The starting design is a 63-residue minibinder against the CRISPR-associated endoribonuclease Cas2 from Campylobacterales.

Target: MAIFYEVLVSYDIEDNKNRKKLFEELKDMGLNSIQKSVFWGELKIAEVNILPHLFEKYCKEQDKAFFVKEGEDYHKSQEKLFKRRTLSRFNLENAKFLQNVNLSYSDLNFYGICDALIISDTNIYPVEIKLHGQKPTKAQKMQLIAYGVLAEKIYKKDFILGFISFEKNAKTVPINVDIKMKQEVQKIVNEIINLIKSEKLPYSNAEDEKCTQCEFLNYCNDRF

Starting design: MVTLDEFILLLAFFYGGGNILNVRDDDGDIIFFDADDLSNLSREEKARVARALVRRARRRFGL

Predicted structure:
């Protein structure tokens, strides 16, 4: 779900290099500098959750940083509705429900913040929440599967099912996942990492773009 | 081989923290975009977004 929170960030950092680095990170997130060492703007919960990591990275023991976020009670109400609608339907009422889960696994060199994870004794079920729509796109399915692969490795539980929930349409779509789908998503993630490391962009060859797009769409459509 | 649209979308998912993002382009301007719907961006704007996301990924993950 693309819900934005109003966020105020304030810091007092003595080291000039660290202060500049935090300033640039906050600007890169799209926050507005409203006073010296004070930023304000609207952030998605995933972006809000990055702030403590930035503070830990750039603040020393004597430094101070904090943020204020508005709208927490609204999200607790949405969680209760999702639990009632979805968990009962799939016999997961007794499963553990985690929100806004940082997923990082060192061997894969990427991370994601999963909107929710449902954890039973044997299984783990990632949940992605979208504000609008009622039918998952291929890219949304790939996102869910990537997060599920991360969660499977971190929590050591089987990932064979995830959910994409469309909040405004009150619709939750189950996504069944097999090993071939997981392998294909990992291949795509590796291709992206290689492009990042080589500093090569795909759009620089428009003829190859057409050919690559057809091949990519055909393979993924067969699996989803 | 991914397309430019797919590249931006997956960079946003895996390194940007979500689907709705702000990035600072090469000229220092902020581009606000939805990684699931890039139809409002020109090809030049998409290239600027992709480069900004690559810089973010390299900075944050040591890539």
């Amino acid at each position: 779900m693309a819900i934005f929170y109003e966020v105020l960030v304030s810091y007092d950092i003595e080291d000039n290099k660290n202060r500049k680095k935090l300033f640039e990170e906050l600007k890169d997130m799209g926050l507005n500098s409203i006073q010296k060492s004070v930023f304000w703007g609207e952030l998605k919960i995933a972006e809000v959750n990055i702030l403590p990591h930035l503070f830990e990275k750039y603040c020393k023991e004597q430094d101070k940083a904090f943020f204020v976020k508005e709208g927490e009670d609204y999200h607790k109400s949405q969680e209760k509705l999702f639990k009632r609608r979805t968990l009962s339907r799939f016999n997961l009422e007794n499963a553990k429900f985690l929100q806004n889960v940082n997923l990082s696994y060192s061997d894969l060199n990427f991370y994601g913040i999963c909107d929710a994870l449902i954890i039973s004794d044997t299984n783990i079920y990632p949940v992605e929440i979208k504000l609008h729509g009622q039918k998952p796109t291929k890219a949304q399915k790939m996102q869910l599967i990537a997060y599920g692969v991360l969660a499977e490795k971190i929590y050591k539980k089987d990932f064979i099912l995830g959910f994409i929930s469309f909040e405004k349409n009150a619709k939750t779509v189950p996504i069944n996942v097999d090993i071939k789908m997981k392998q294909e998503v990992q291949k795509i993630v590796n291709e992206i990492i290689n492009l990042i490391k080589s500093e090569k962009l795909p759009y620089s060859n428009a003829e190859d773009e057409k050919c690559t797009q057809c091949e990519f769409l055909n393979y993924c459509n067969d699996r989803f | 081989m991914v397309t430019l649209d797919e590249f931006i979308l997956l960079l946003a998912f895996f390194y940007g923290g979500g689907n709705i993002l702000n990035v600072r382009d090469d000229d220092g301007d902020i581009i606000f975009f939805d990684a699931d719907d890039l139809s409002n961006l020109s090809r030049e704007e998409k290239a600027r977004v992709a480069r900004a996301l690559v810089r973010r990924a390299r900075r944050r993950f040591g890539l």

The binder's first helix lays Phe7, Leu10, Leu11 and Phe14 on a largely hydrophobic target surface that includes Phe110, Met142, Ile192 and Ile196. From its second helix, Arg58 forms a salt bridge with target Glu199. All structures and binding effects here are computed, not measured, and may be mistaken.

The first variant is Phe7Val/Leu21Gln. Binder Phe7 rests on target Ile192, Leu195, Leu201 and Pro202, while Leu21 grazes target Glu47. The pair is predicted to be advantageous and becomes the current lead. The binder shifts, bringing Val7 to target Tyr219; the contacts do not clearly explain the gain.

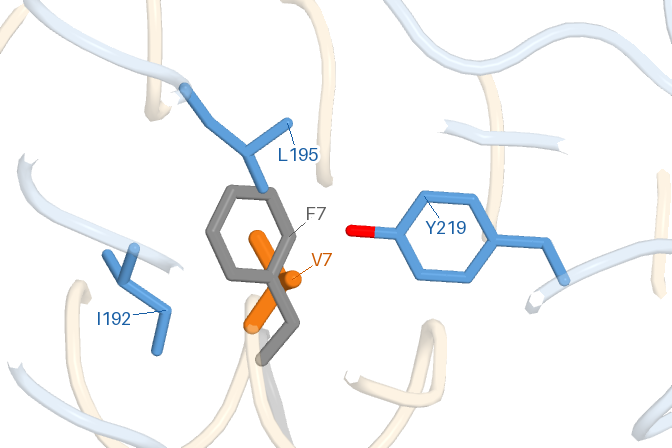
Phe7Val near target Ile192, Leu195 and Tyr219, with the old side chain gray, the new one orange and target residues blue. Only one of the repeated predictions is pictured each time, with dashes for its possible hydrogen bonds; a bond that most other predictions lack is treated as absent in the text.

Asn19Ser/Val54Gln alters a hydrogen bond partner of target Lys130 and a valine touching target Leu201. By the model, binding is far less likely. No reliable pose emerges, perhaps because serine is too short or glutamine too polar.

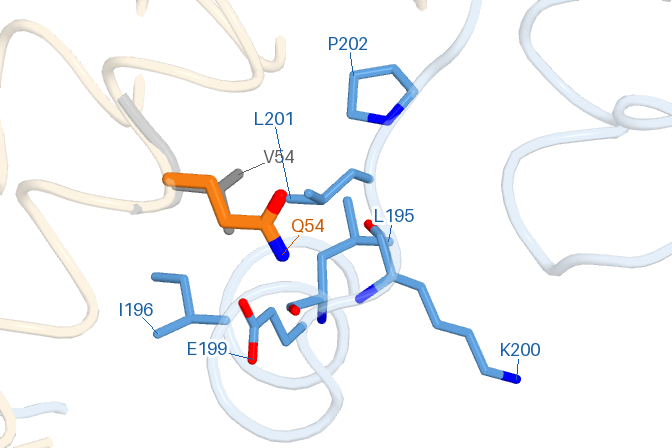
Val54Gln overlaid on the earlier pose, near target Ile196 and Leu201.

In Glu6Trp/Ile30His, the outgoing glutamate touches target Met142 and Ile188, and the isoleucine's backbone bonds to target Lys57. The change is predicted to be very damaging. The binder cannot be placed with confidence, leaving the cause unclear.

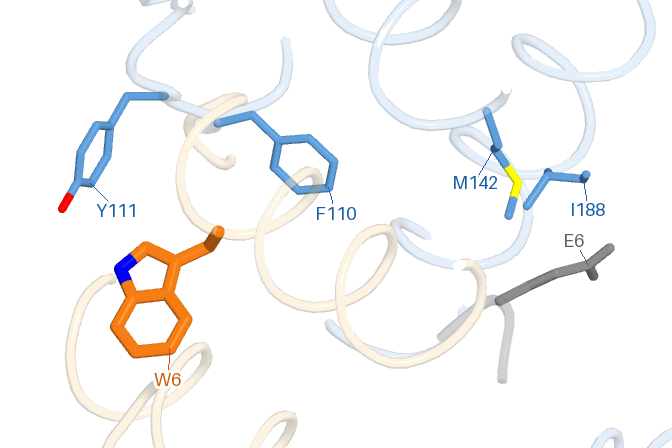
Glu6Trp overlaid on the earlier pose, near target Met142 and Ile188.

Val2Gln/Leu10Trp replaces a valine against target Ile188 and Glu191 and a leucine against target Ile188, Val189 and Ile192. This variant is predicted to bind more tightly and becomes the current lead. Gln2 hydrogen-bonds to target Glu191, while Trp10 spans target Met142, Ile188 and Ile192. Its broad ring may better fill the space between the target's helices.

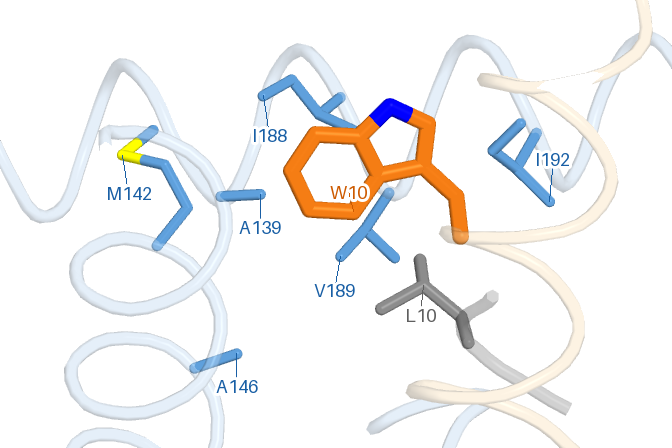
Leu10Trp among target Met142, Ile188 and Ile192.

Next is Tyr15Trp/Arg59Tyr. Binder Tyr15 lies against target Asn109, Phe110, Ile192 and Ile196, and Arg59 hydrogen-bonds to target Thr212. Predicted binding weakens. Trp15 remains well packed, but Tyr59 finds no lasting partner, so the lost bond or the shifted pose could be responsible.

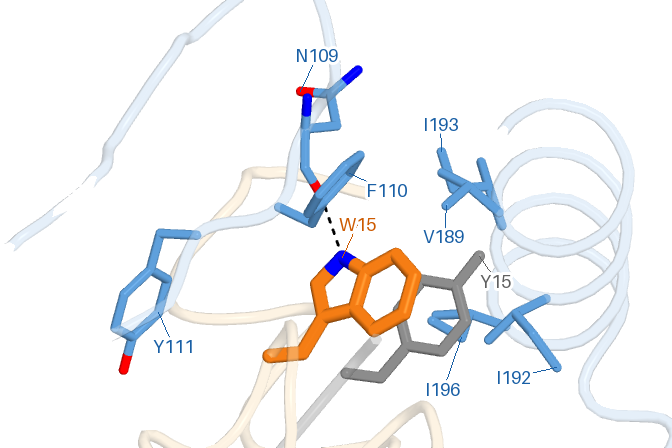
Tyr15Trp beside target Phe110, Ile193 and Ile196.

Gln2Val/Phe32Glu removes the glutamine bonded to target Glu191 and a ring resting on target Ile50, His53 and Leu54. The model makes this variant less likely to bind. Val2 packs against the target, but Glu32 loses contact, plausibly because a charge suits that mostly nonpolar patch poorly.

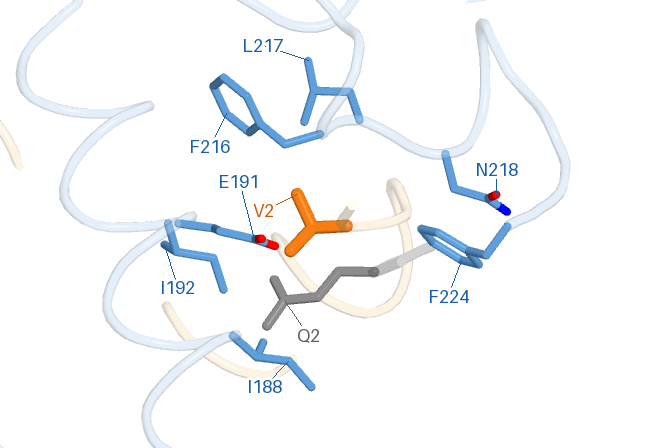
Gln2Val near target Ile188, Glu191 and Ile192, with the binders superimposed.

Trp10Leu/Ala52Arg shrinks the residue between target Met142 and Ile192 and replaces an alanine with no steady partner. Much weaker binding is predicted, with no dependable pose. Lost packing may contribute, but earlier designs docked with Leu10, so Arg52 is also suspect.

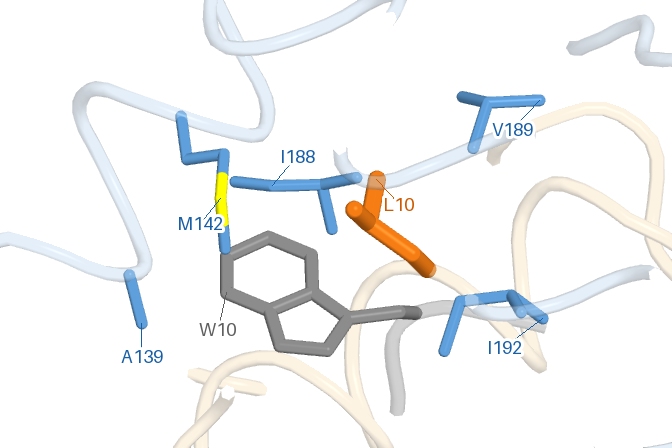
Trp10Leu among target Met142, Ile188 and Ile192.

Gly17Val/Phe61Arg changes a glycine whose backbone bonds to target Tyr111 and Ile113, and a ring lying on target Asn109, Phe110 and Tyr111. The pair is predicted to be strongly damaging. Val17 gives up those bonds, and Arg61 ends up near target Lys197, where like charges may repel.

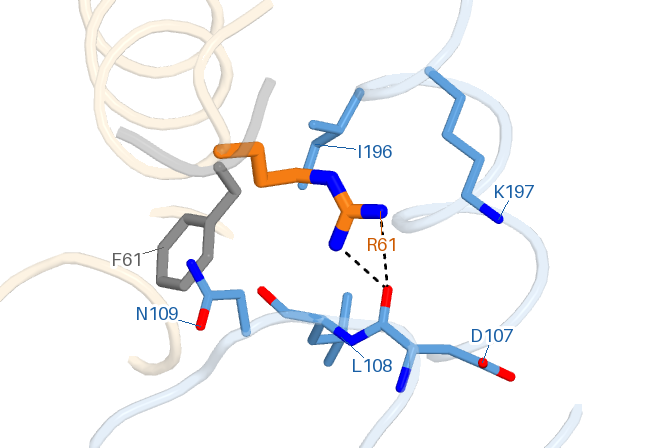
Phe61Arg near target Leu108, Ile196 and Lys197, with the binders superimposed.

Phe61Tyr/Leu63Asp adds a hydroxyl to that same ring and replaces the terminal leucine, which touches target Ile193 and Ile196. Binding becomes far less likely in the model, and the pose is uncertain. Aspartate is probably a poor neighbor for those isoleucines.

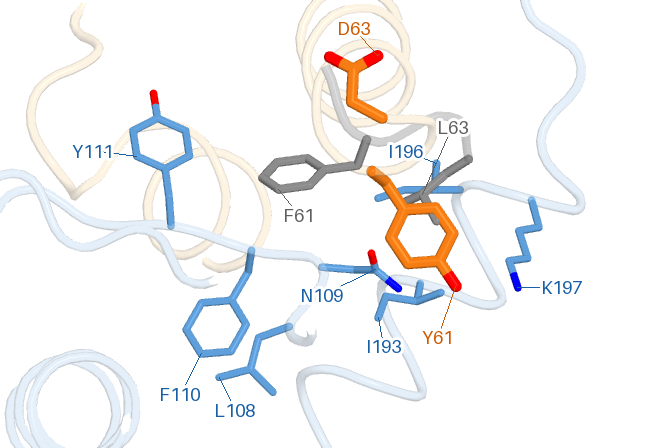
Phe61Tyr/Leu63Asp overlaid on the earlier pose, near target Tyr111, Ile193 and Ile196.

Gly17Ile/Phe32Pro revisits the glycine bonded to target Tyr111 and Ile113 and the ring on target Ile50. The prediction is much weaker binding. Both positions lose those contacts. A branched side chain may distort the binder's loop, while proline tends to disrupt strands.

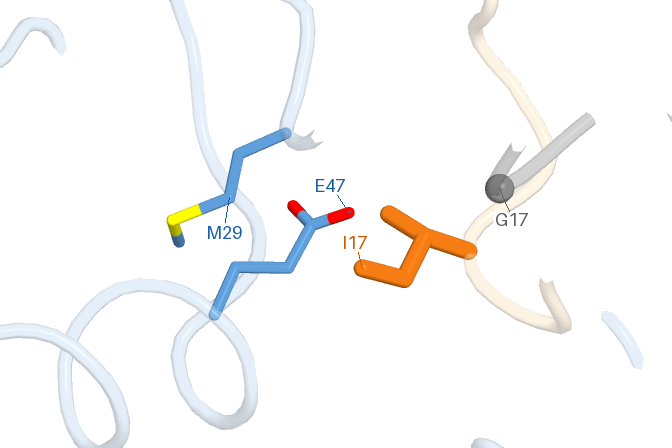
Gly17Ile near target Met29 and Glu47, with the binders superimposed.

In Asn40Leu/Leu63Arg, the asparagine only brushes target Asp28, whereas the leucine sits on target Ile193 and Ile196. These replacements are predicted to be severely damaging. No trustworthy pose results, though a charged side chain at binder position 63 is again a plausible cause.

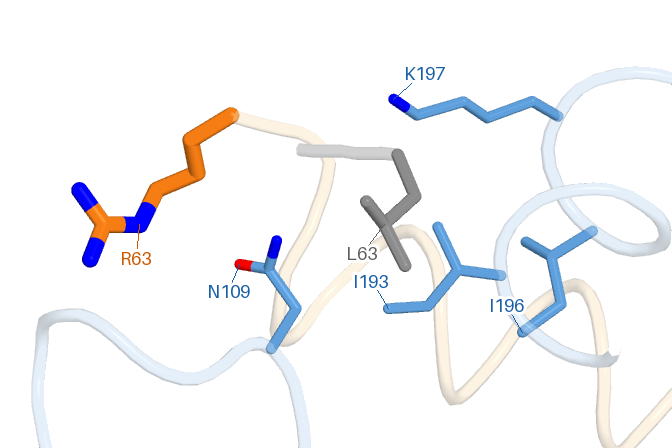
Leu63Arg overlaid on the earlier pose, near target Ile193, Ile196 and Lys197.

Arg24Leu/Leu63Phe changes that leucine along with an arginine contacting target Glu215. The pair is predicted to be tolerated, with about equal standing, and the current lead stays. Leu24 loses contact, while Phe63 keeps both isoleucines and adds target Asn109 and Lys197, suggesting room for a larger nonpolar group.

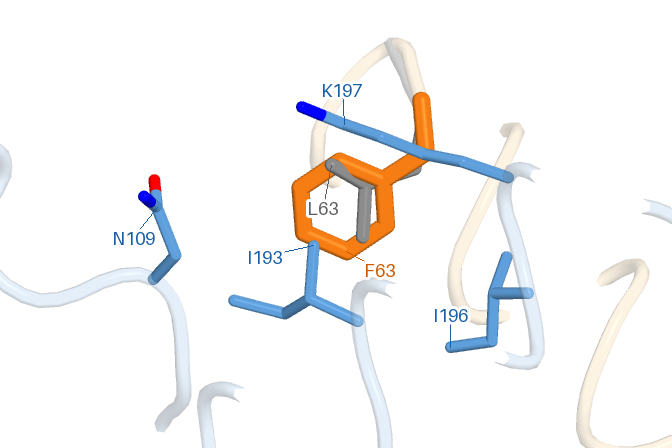
Leu63Phe against target Asn109, Ile193, Ile196 and Lys197, with the binders superimposed.

Gly17Trp/Val23Ile enlarges the glycine bonded to target Tyr111 and Ile113 and a valine that skims target Glu215. This variant is predicted to bind more weakly. Neither new residue holds a contact, and binder Phe14 loses its backbone bond to target Tyr111, consistent with a disturbed loop.

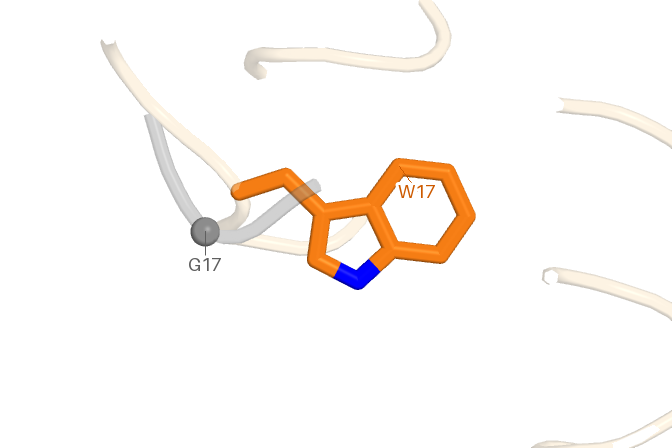
Gly17Trp with the binders superimposed and no target residue near enough to draw.

Phe14Trp/Gly16Lys replaces a ring nestled among target Phe110, Ala146, Ile188, Val189 and Ile192, and a glycine lightly touching target Tyr111. By the model, it is much less likely to bind. Trp14 moves toward target Ile193 and Ile196, and Lys16 meets target Glu47. The larger ring may not fit the original site, or the loop may need glycine's flexibility.

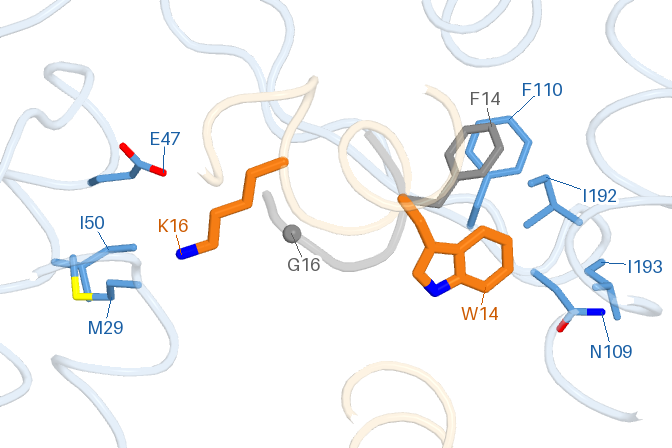
Phe14Trp/Gly16Lys near target Glu47, Phe110 and Ile193, with the binders superimposed.

With Phe32Gln/Arg60Val, the departing ring touches target Ile50, His53 and Leu54, and the arginine leans on target Tyr111. The effect is predicted to be damaging. Gln32 merely grazes target Gly30 and Val60 has no steady partner, so lost packing is the likely cost.

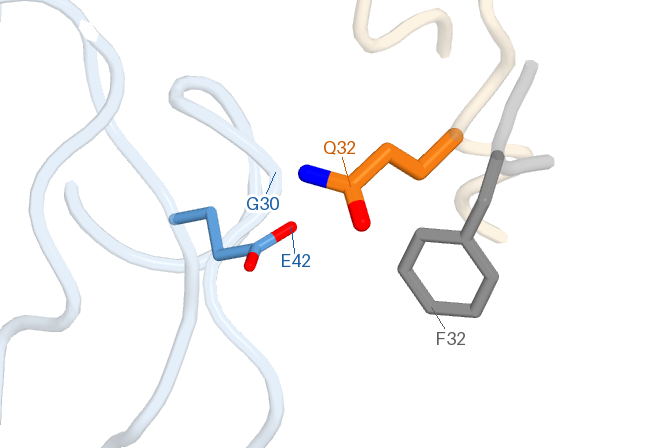
Phe32Gln near target Gly30 and Glu42, with the binders superimposed.

Gly17Leu/Leu63Ile alters the glycine at target Tyr111 and Ile113 and the leucine on target Ile193 and Ile196. Predicted binding falls sharply. Leu17 loses the backbone bonds and Ile63 makes only glancing contact, suggesting that shape matters as well as hydrophobicity.

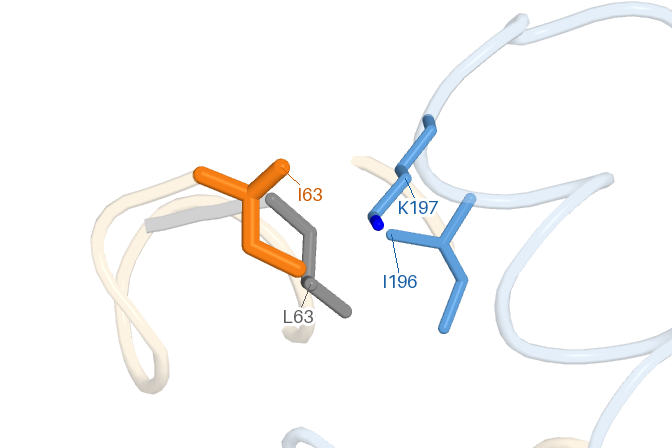
Leu63Ile near target Ile196 and Lys197, with the binders superimposed.

Gln2Val/Val7Phe restores two starting residues, replacing a glutamine bonded to target Glu191 and a valine touching target Leu195. The variant is more likely to bind, by the model, and becomes the current lead. Val2 meets target Leu195, while Phe7 spreads across target Ile192, Leu195, Ile196, Leu201, Pro202 and Phe224. That fuller packing may help, although the earlier gain with Phe7Val/Leu21Gln suggests that context matters.

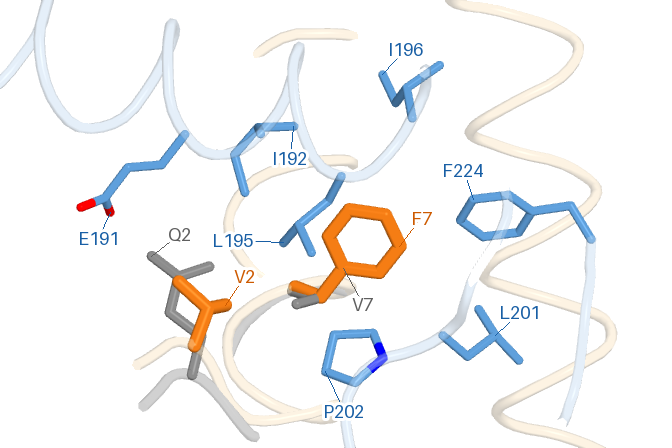
Gln2Val/Val7Phe near target Glu191, Leu195 and Leu201, with the binders superimposed.

Phe7Tyr/Phe61Asp modifies the ring in that pocket and replaces the one on target Asn109, Phe110 and Tyr111. It is predicted to bind far more tightly and becomes the current lead. Tyr7 keeps most of the packing and adds a hydrogen bond to the backbone of target Ile196, while Asp61 hydrogen-bonds to target Tyr111. Either bond could contribute, but neither replacement is tested alone.

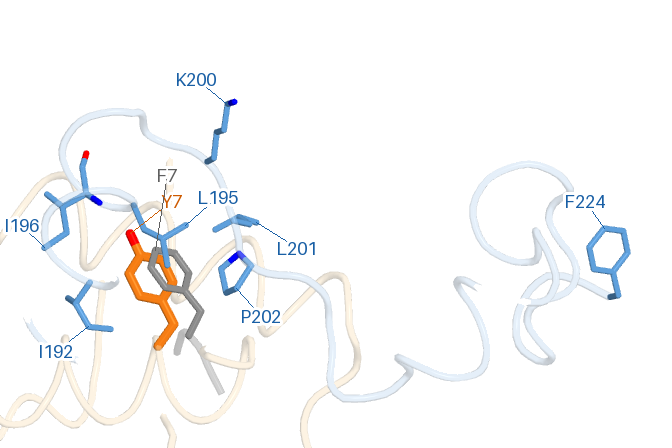
Phe7Tyr among target Ile192, Leu195, Ile196, Leu201 and Pro202.

This is the best design overall. It differs from the start by Phe7Tyr/Leu10Trp/Leu21Gln/Phe61Asp and is predicted to bind much more tightly, with a confidently modelled interface.

Final design: MVTLDEYILWLAFFYGGGNIQNVRDDDGDIIFFDADDLSNLSREEKARVARALVRRARRRDGL

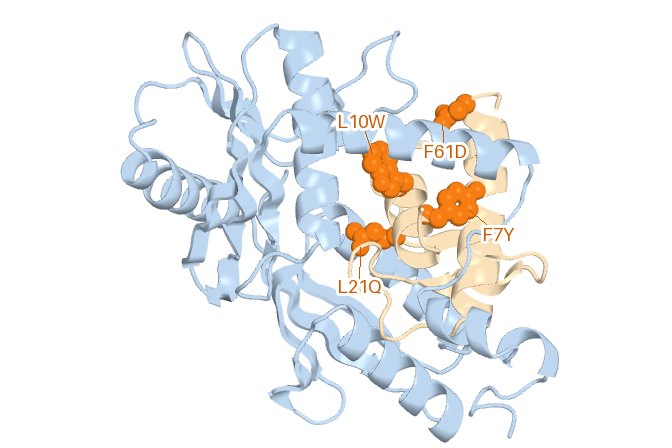
The final complex, with the target pale blue, the binder pale orange and side chains that differ from the start as orange spheres.

The predictions favor an aromatic binder face: Tyr7 reaching the backbone of target Ile196, Trp10 between target Met142 and Ile192, and Phe14 and Tyr15 around target Phe110. They also favor glycine at binder positions 16 and 17, bonding to target Tyr111, and leucine or phenylalanine at binder position 63, against target Ile193 and Ile196. Among the polar contacts, the best design pairs its Asp61 with target Tyr111 and its Arg58 with target Glu199.

On the binder, the predictions discourage bulky residues at positions 16 and 17, tryptophan at 14 or 15, and a charged side chain or isoleucine at 63. Variants lacking Phe32 also fare worse, although that residue is outside the final interface. Because every variant carries two replacements, each of these single-position preferences remains an inference.